The target is a putative restriction endonuclease domain-containing protein from Lewinellaceae, possibly just one domain of it, and the binder is a nanobody of 112 residues.

Target sequence: MTALPMQSVAPRDINLGALGIQPFKITLERYTALIDAGFLDENDKVELIFGQLVEIMPVGKKHGDCIDDLNDFFTPQYFKTHRCRVQNPVNLAHNSQPEPDFALINRASYAQRDGNPIVDDIDLLIEVSDSTLSFDRTIKTNLYAYSGVNEYWIVNLVENVIEVHLSPDLKSGLYNSVSRFGLEEQFESPFCGRVSVKELIKL

Starting nanobody: EVQLVESGGGLVQAGGSLRLSCVASGIDLSISTLAWYRQPPGNERDWVATIIFWFETYADSVKGRFTVSRDNAKNTLYLQMNSLEPEDTATYYCWDQLHFIWGQGTLVTVSS

This is the structural model for those sequences.
């Protein structure tokens, strides 16, 4: 019987939790101070999720085209009442500052805001998923539910569906209603009414 | 074949403890958000606990008595239930958010 060889472990593969080591939590206040002092900026490609710095993945062609299509769909209809916020920060619960792919920010409530939009300013939040689907379906979904984001869509470019999340439960961090709609389907959005999936996912 | 199978339920006296297990096959629980729900007899399914990577939350009625955890090597979600009360009597279900899958449930009965 031979001993097993020592496994080579890349730094990214190390599971610190299994070693009993806990990541340091960064408060939203401290994160903001790092940005204001110039220690973090847009070149760092990070967002703050549950007190942890998370890398923002590069945008591929399909993802970028989908964001353009969302902008084409929403901006003509809503620009007078909403800002179409694209990959810019919002301040949410649990020491978090994500950069959603697309968000409809209510102009009236946001005009009263000193700083980034908060949940009360967000009428619809959309993530476009190509390579990030697991992240958008888990941690991002939980963050948005804990924060009380009333309507959250995943535009799933892997399966060509829109996953609509409604009725957030702020205690569980889960949505009470999750529905999936394919290319030939339509659904009713509390925010924008009837939506045809093929208007937003263009093959 | 993908499934979640709960076990560890049974009859226990008030003040007792049980540990529930939820074993996954065909999927990897370590990358998902997981939750426990319970359905008391004749009632709606209620949320009990959620475990997310760094973070756990609990319903007010179980906070301090129940602990959710997972063992990634065994692909298993746990619910440790202490100081059980008759009101904890329910069928307990595990939920995998990433894969949108429920377990079959395990019955817990807490007697006076």
């Amino acid at each position: 019987m031979t001993a097993l060889p020592m496994q080579s472990v890349a730094p990214r593969d190390i599971n610190l939790g299994a070693l009993g080591i806990q990541p340091f939590k960064i408060t939203l206040e401290r994160y903001t101070a790092l940005i204001d002092a110039g220690f973090l900026d847009e070149n760092d490609k990070v967002e703050l999720i549950f007190g942890q710095l998370v890398e923002i993945m590069p945008v591929g062609k399909k993802h970028g085209d989908c964001i353009d299509d969302l902008n084409d769909f929403f901006t003509p209809q809503y620009f007078k009442t909403h800002r179409c916020r694209v990959q810019n920060p919002v301040n949410l619960a649990h020491n978090s500052q994500p950069e959603p792919d697309f968000a409809l920010i209510n102009r009236a409530s946001y005009a009263q805001r000193d700083g980034n939009p908060i949940v009360d300013d967000i009428d619809l939040l959309i993530e476009v998923s190509d390579s990030t689907l697991s992240f958008d379906r888990t941690i991002k979904t939980n963050l948005y539910a804990y924060s009380g984001v009333n309507e959250y869509w995943i535009v799933n470019l892997v399966e060509n569906v829109i996953e609509v999340h409604l009725s957030p439960d702020l205690k569980s961090g889960l949505y009470n209603s999750v529905s999936r709609f394919g290319l030939e389907e339509q659904f009713e959005s509390p925010f924008c009414g009837r939506v045809s999936v093929k208007e937003l996912i263009k093959l | 074949e993908v499934q979640l199978v709960e076990s560890g339920g049974g009859l226990v006296q008030a003040g007792g403890s049980l540990r529930l297990s939820c074993v996954a096959s065909g999927i990897d629980l370590s990358i998902s958000t997981l939750a426990w729900y319970r359905q008391p007899p004749g009632n709606e399914r209620d949320w009990v606990a959620t475990i997310i990577f760094w973070f756990e939350t609990y319903a007010d009625s179980v906070k301090g008595r129940f602990t959710v955890s997972r063992d990634n090597a065994k692909n298993t979600l746990y619910l440790q239930m202490n100081s059980l009360e008759p009101e904890d009597t329910a069928t307990y279900y595990c939920w995998d958010q990433l894969h949108f899958i429920w377990g079959q449930g395990t019955l817990v009965t807490v007697s006076s």

None of these binders has been made or assayed, so every structure and every effect on binding is a prediction. Numbering is sequential along each chain and follows no antibody scheme.

The starting nanobody uses all three binding loops. In CDR1, T33 hydrogen-bonds to target N142. In CDR2, I52, F53, W54 and F55 cover a largely nonpolar surface that includes target F50, I139 and Y146, while T50 and T57 make hydrogen bonds nearby. In CDR3, Q97 and L98 meet the helical stretch from target S134 to N142, and F100 rests on target V178. The framework also takes part, with Y37 against target L174, W47 against target K171 and S172, and D60 in a salt bridge with K171.

Each mutant is built on the best design so far, called the parent, and compared with it. All mutations are in the nanobody.

## Mutant 1: CDR2 and CDR3

What happens when F53S, F55L, T57I and L98M are made together?

Result: The modelled interface deteriorates, and the parent stays. Isoleucine at 57 still lies against target Y146 but has no hydroxyl, and the hydrogen bonds to Y146 and the K171 backbone disappear. L55 keeps target F50 while losing H94 and Y146, and S53 still touches target I139. M98 retains leucine's contacts and adds a backbone hydrogen bond to target R137. The lost bonds at 57 are a plausible cost, though no mutation is isolated.

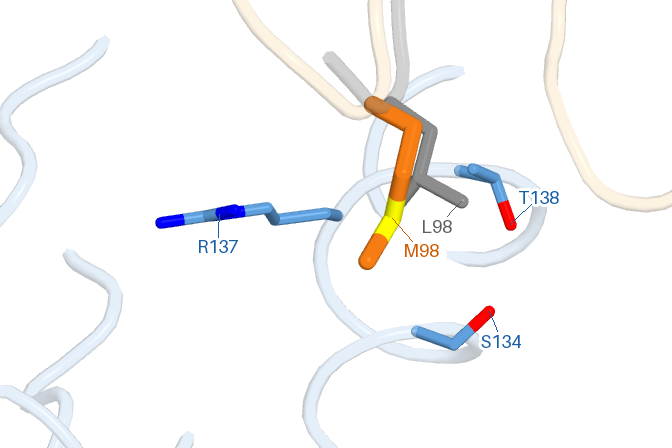
L98M beside target S134, R137 and T138, with the old side chain in gray, the new in orange and target residues in blue. These views use one predicted model apiece and draw its polar contacts as dashes; the text follows the consensus of the predictions, so the two can differ.

## Mutant 2: Positions 52, 57 and 97

How does the nanobody respond to I52S, T57Q and Q97T?

Result: The calculation strongly disfavors this mutant, so it is dropped. No reliable binding arrangement emerges, which leaves the new contacts unknown. In the parent, I52 lies against target N142 and Y146, T57 bonds to Y146 and the K171 backbone, and Q97 bonds to N142 and the R137 backbone. Threonine may be too short to do glutamine's job, but any of the three mutations could be responsible.

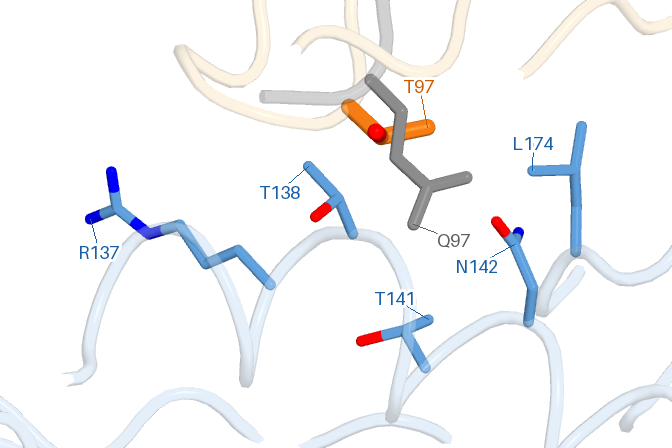
Q97T with target R137, T138, T141, N142 and L174.

## Mutant 3: The same three positions

What about I52L, T57S and Q97H?

Result: This set is predicted to destabilize the complex severely, and the parent is kept. Again the nanobody cannot be placed with confidence. Leucine stays hydrophobic and serine keeps a hydroxyl, so suspicion falls on histidine, whose ring may not reproduce the bonds from glutamine's flexible amide to target R137 and N142. That remains an inference.

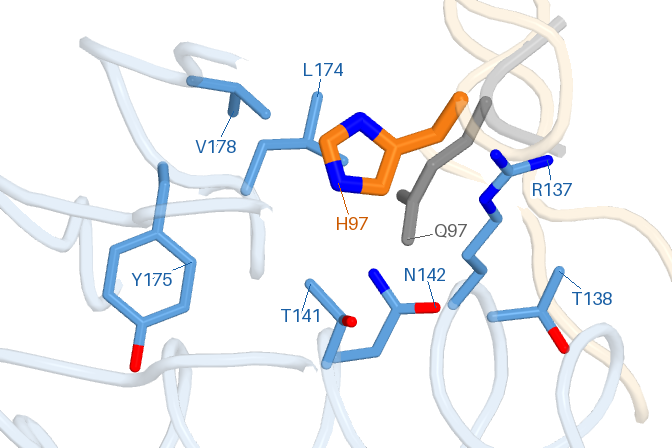
Q97H among target R137, T138, T141, N142, L174, Y175 and V178.

## Mutant 4: CDR1 and CDR3

What is the effect of A35F, L98V and F100V?

Result: The mutant is disfavored by the calculation and set aside. F35 reaches target L174, which alanine only grazed, but framework Y37 loses that contact. V98 holds target T138 without S134 or R137, and V100 no longer rests on target V178. The nanobody shifts, bringing its F53 against target F50 and Q52. The valines may be too short to hold CDR3 in place, although F35 could also contribute.

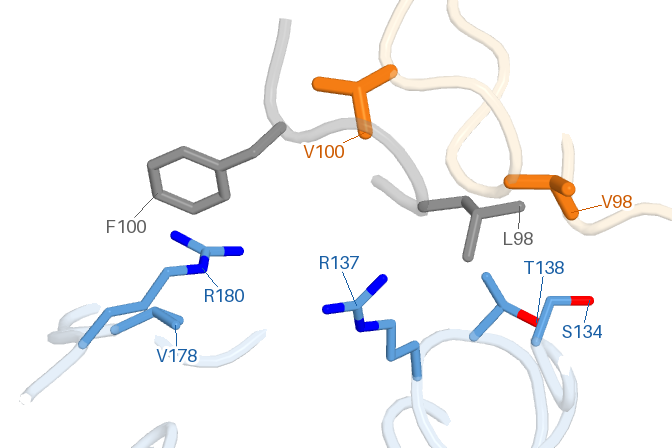
L98V and F100V near target S134, R137, T138, V178 and R180.

## Mutant 5: Position 28

Does D28N, which removes a negative charge from CDR1, make a difference?

Result: The modelled interface is essentially unchanged, and D28 stays. Neither side chain makes lasting contact with the target, so this charge appears to matter little.

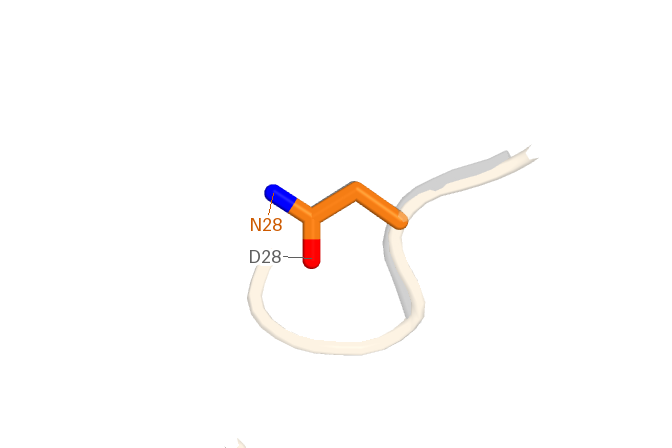
D28N, with no target residue near enough to draw.

## Mutant 6: Three CDR2 side chains

What follows from I52V, F53L and F55I?

Result: The modelled interface improves, and this mutant becomes the parent. V52 keeps target N142 and trades Y146 for I139. L53 adds target F50 to its contact with I139, while I55 keeps F50 and gives up H94 and Y146. Smaller aliphatic side chains may fit around F50 and I139 more comfortably, though the credit belongs to the set. Mutant 1 also lost H94 and Y146 at position 55, so that loss alone does not decide the outcome.

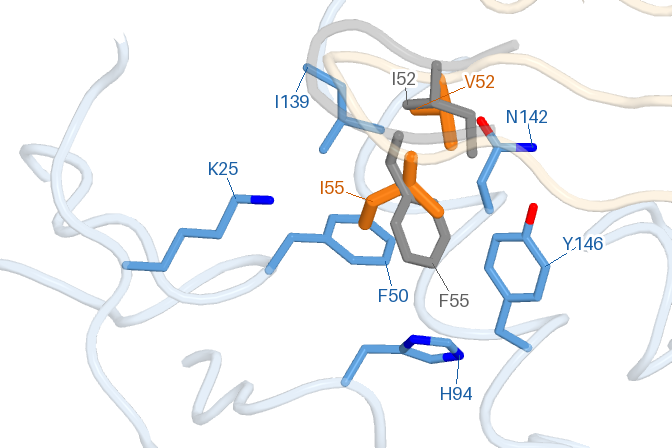
F55I and I52V with target K25, F50, H94, I139, N142 and Y146.

## Mutant 7: CDR2 again

How do V52I, L53M and I55T compare with the new parent?

Result: They are predicted to destabilize the complex and are not carried forward. I52 touches target I139 and N142 just as valine does. However, M53 loses target F50, and the more polar T55 leaves it too, merely brushing K25. Nanobody W54 trades target K25 and F50 for Q22 and P23, and T57 loses its bond to the target K171 backbone. Uncovering the F50 ring is a likely part of the cost.

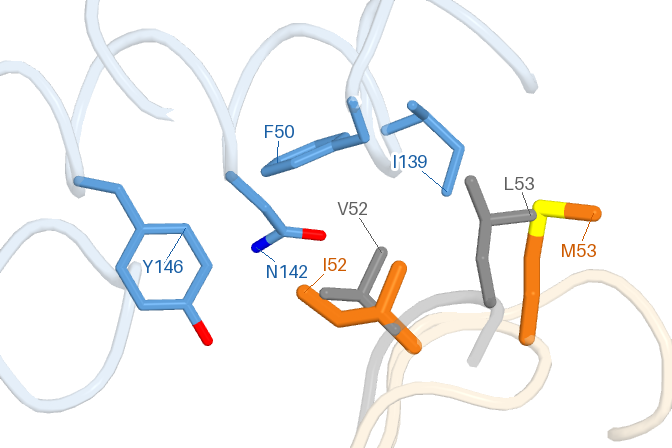
V52I and L53M beside target F50, I139, N142 and Y146.

## Mutant 8: Position 32

What does S32L do in CDR1?

Result: The calculation disfavors it, and serine remains. S32 only grazes target T138, and the larger leucine finds no stable partner. Nanobody W95 gains contact with target L174, so the contacts do not readily explain the decline.

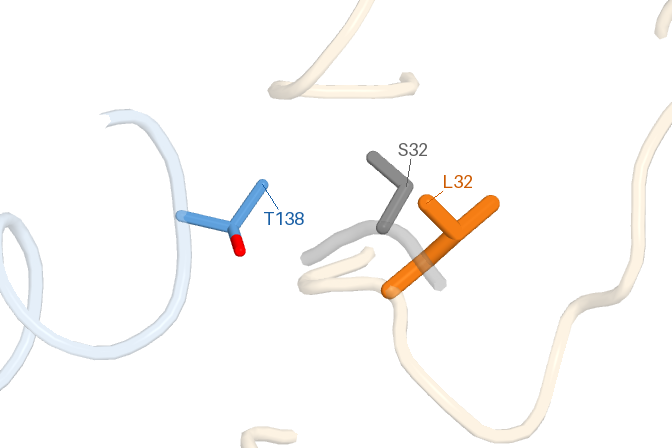
S32L next to target T138.

## Mutant 9: Position 54

What comes of W54D, which replaces a large aromatic side chain with a small acid?

Result: W54D is predicted to stabilize the complex and joins the parent. Tryptophan lies against target K25, F50 and Q52, whereas aspartate gives up that packing and forms a salt bridge with K25. As this is the only mutation, the gain can be assigned to it. Pairing with the lysine's positive charge seems to be worth more here than covering surface.

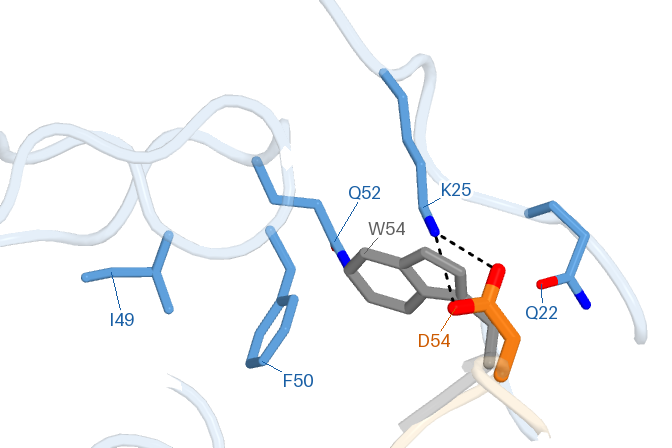
W54D with target Q22, K25, I49, F50 and Q52.

## Mutant 10: Position 30

Does S30G in CDR1 change the prediction?

Result: The calculation has no real preference, so S30 is retained. Neither residue engages the target consistently. Nanobody V52 picks up target Y146 and L53 picks up target F50, without an overall benefit.

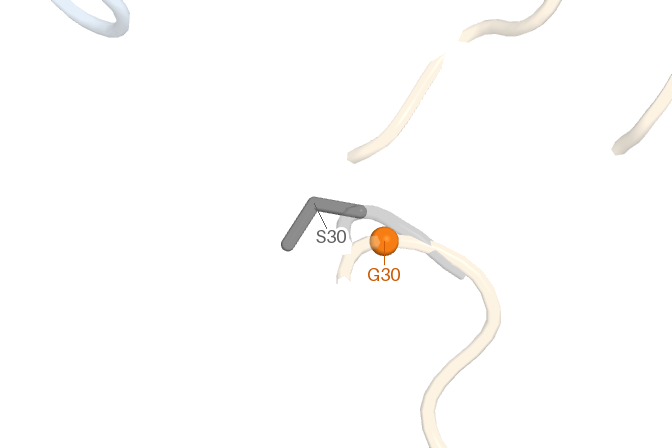
S30G, with no target residue close enough to show.

## Mutant 11: All three loops

How does the combination I31S, L34F, T57S and H99N fare?

Result: It is favored by the calculation, and all four mutations are carried forward. S57 loses threonine's packing against target Y146 but keeps the hydrogen bonds to Y146 and the K171 backbone, suggesting that the hydroxyl is the useful part. Position 31 still just brushes target T138, while 34 and 99 stay out of steady contact. Elsewhere, V52 exchanges target I139 for F50, L53 settles on F50, and W95 meets target L174. The benefit may be indirect and cannot be traced to one mutation. Its presence here also shows that S57, part of mutant 3, can be tolerated.

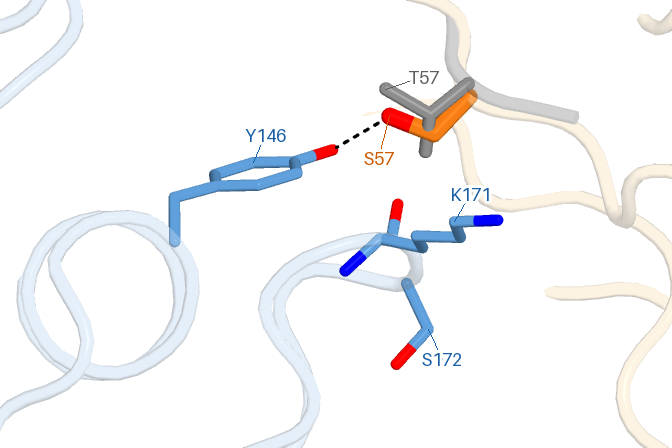
T57S beside target Y146, K171 and S172.

## Mutant 12: Position 100

What happens when F100R puts a positive charge in CDR3?

Result: The modelled interface deteriorates, and F100 stays. Arginine forms a salt bridge with target E163 and a hydrogen bond to H165, but it loses phenylalanine's packing on V178 and sits close to the positive R137 and R180. Repulsion and lost packing probably outweigh the new bonds, so a salt bridge has to be judged with its neighbors.

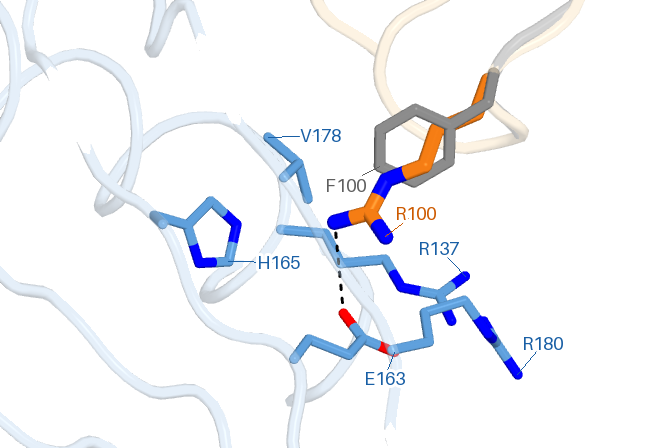
F100R among target R137, E163, H165, V178 and R180.

## Mutant 13: Position 50

What does T50V do by exchanging a CDR2 hydroxyl for a methyl?

Result: The predicted stability is about the same, and the parent keeps threonine. The hydrogen bond to the target S172 backbone gives way to packing against S172 and L174, and framework W47 gains a hydrogen bond to target D169. These changes appear to balance.

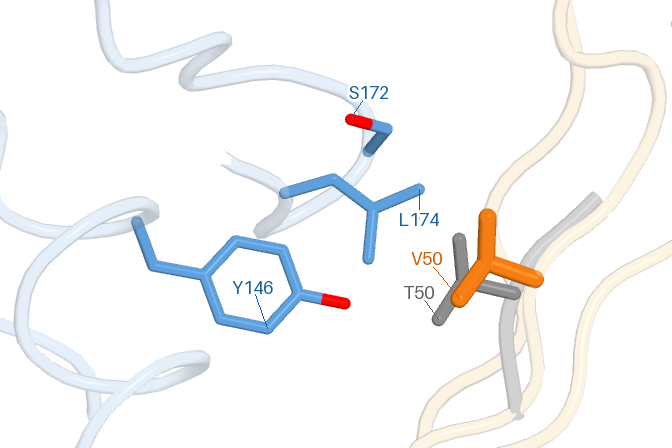
T50V with target Y146, S172 and L174.

## Mutant 14: Position 32 again

How does S32I compare with the parent's serine?

Result: Isoleucine is predicted to destabilize the complex and is not adopted. Like leucine, it loses the faint touch on target T138 and makes no lasting contact of its own. A bulky hydrophobic side chain may disturb CDR1 here, but the contacts offer little evidence of a cause.

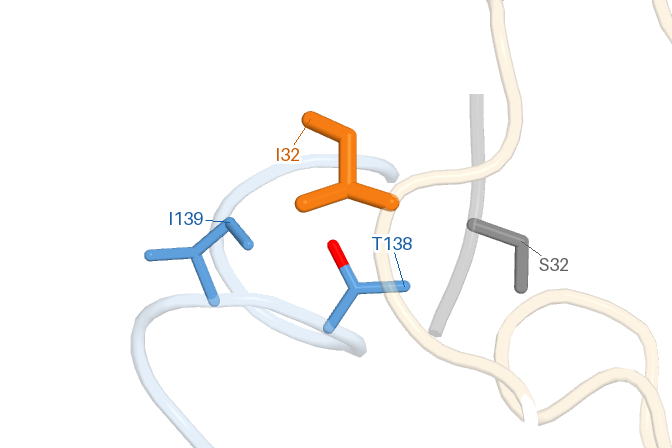
S32I near target T138 and I139.

## Mutant 15: Position 100 again

What is the effect of removing the side chain with F100G?

Result: The modelled interface deteriorates sharply, so the parent stands. Contact with target V178 vanishes and the nanobody moves. T33 leaves target N142, losing its hydrogen bond, and V52 leaves target F50. New contacts from T33 and T50 to target L174, and from the S30 backbone to target S134, do not compensate. Together with the shift in mutant 4, this suggests that F100 helps orient the whole nanobody.

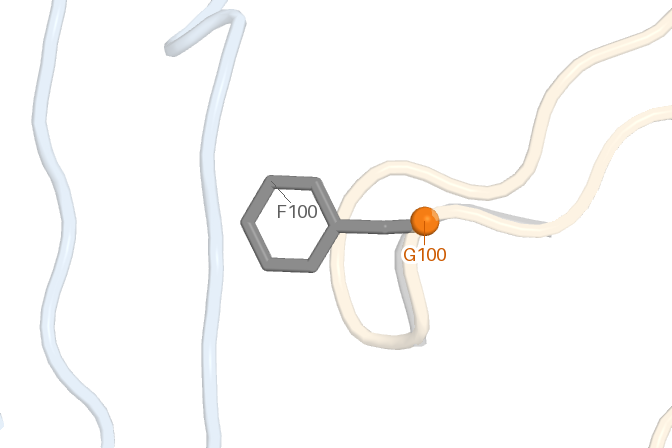
F100G, with the old binder laid onto the new pose and no target residue near enough to draw.

## Mutant 16: CDR1 and CDR2

What do S32A, T33P and S57G do together?

Result: The calculation heavily disfavors the trio, and it is discarded. P33 lies against target T138 and N142 but cannot supply threonine's hydrogen bond to N142. G57 loses the bonds to target Y146 and the K171 backbone, and A32 loses its light contact with T138. Nanobody I55 gains target Y146. The missing hydrogen bonds are a likely cause, though proline and glycine could also reshape the loops.

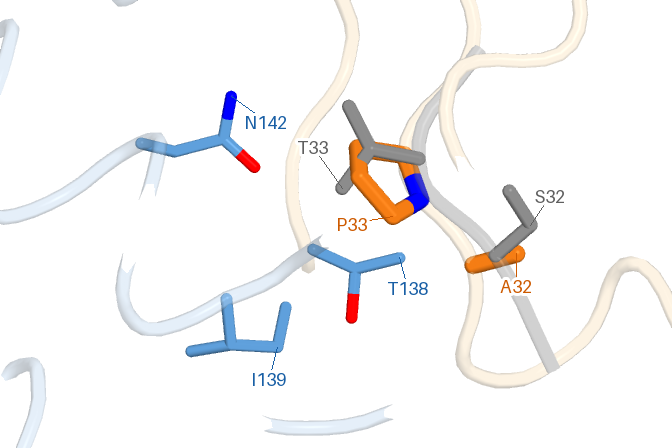
T33P and S32A beside target T138, I139 and N142.

## What this target wants

The best design is mutant 11, which carries I31S, L34F, I52V, F53L, W54D, F55I, T57S and H99N. The calculation favors it over the start by a wide margin and places its interface with confidence.

Final nanobody: EVQLVESGGGLVQAGGSLRLSCVASGIDLSSSTFAWYRQPPGNERDWVATIVLDIESYADSVKGRFTVSRDNAKNTLYLQMNSLEPEDTATYYCWDQLNFIWGQGTLVTVSS

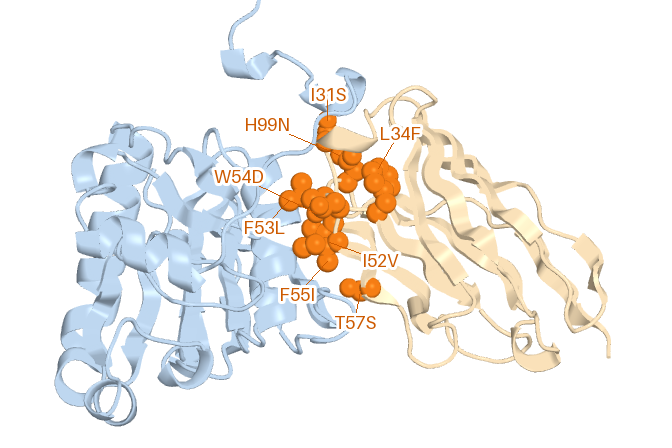
The whole final complex, with the target in pale blue, the binder in pale orange and side chains that differ from the start as orange spheres.

In CDR2, the predictions favor compact aliphatic side chains at 52, 53 and 55 around target F50, and aspartate at 54 facing target K25. In CDR3, they favor phenylalanine at 100 on target V178, with leucine at 98 along the helix.

The preferred polar contacts come from T33 and Q97 to target N142, from Q97 to the R137 backbone, and from a small hydroxyl side chain at 57 to target Y146 and the K171 backbone. Evidence for these positions, and for 98, comes only from combined mutations. Nanobody Y37, W47, D60 and W95 meet the target's loop from K171 to L174 but were never varied. Position 50 accepts threonine or valine, and the mutations at 28 and 30 make little difference.

The predictions argue against bulky hydrophobic residues at 32, against glycine or a positive charge at 100, and against combinations that uncover target F50 or remove the hydrogen bonds from 33, 57 and 97.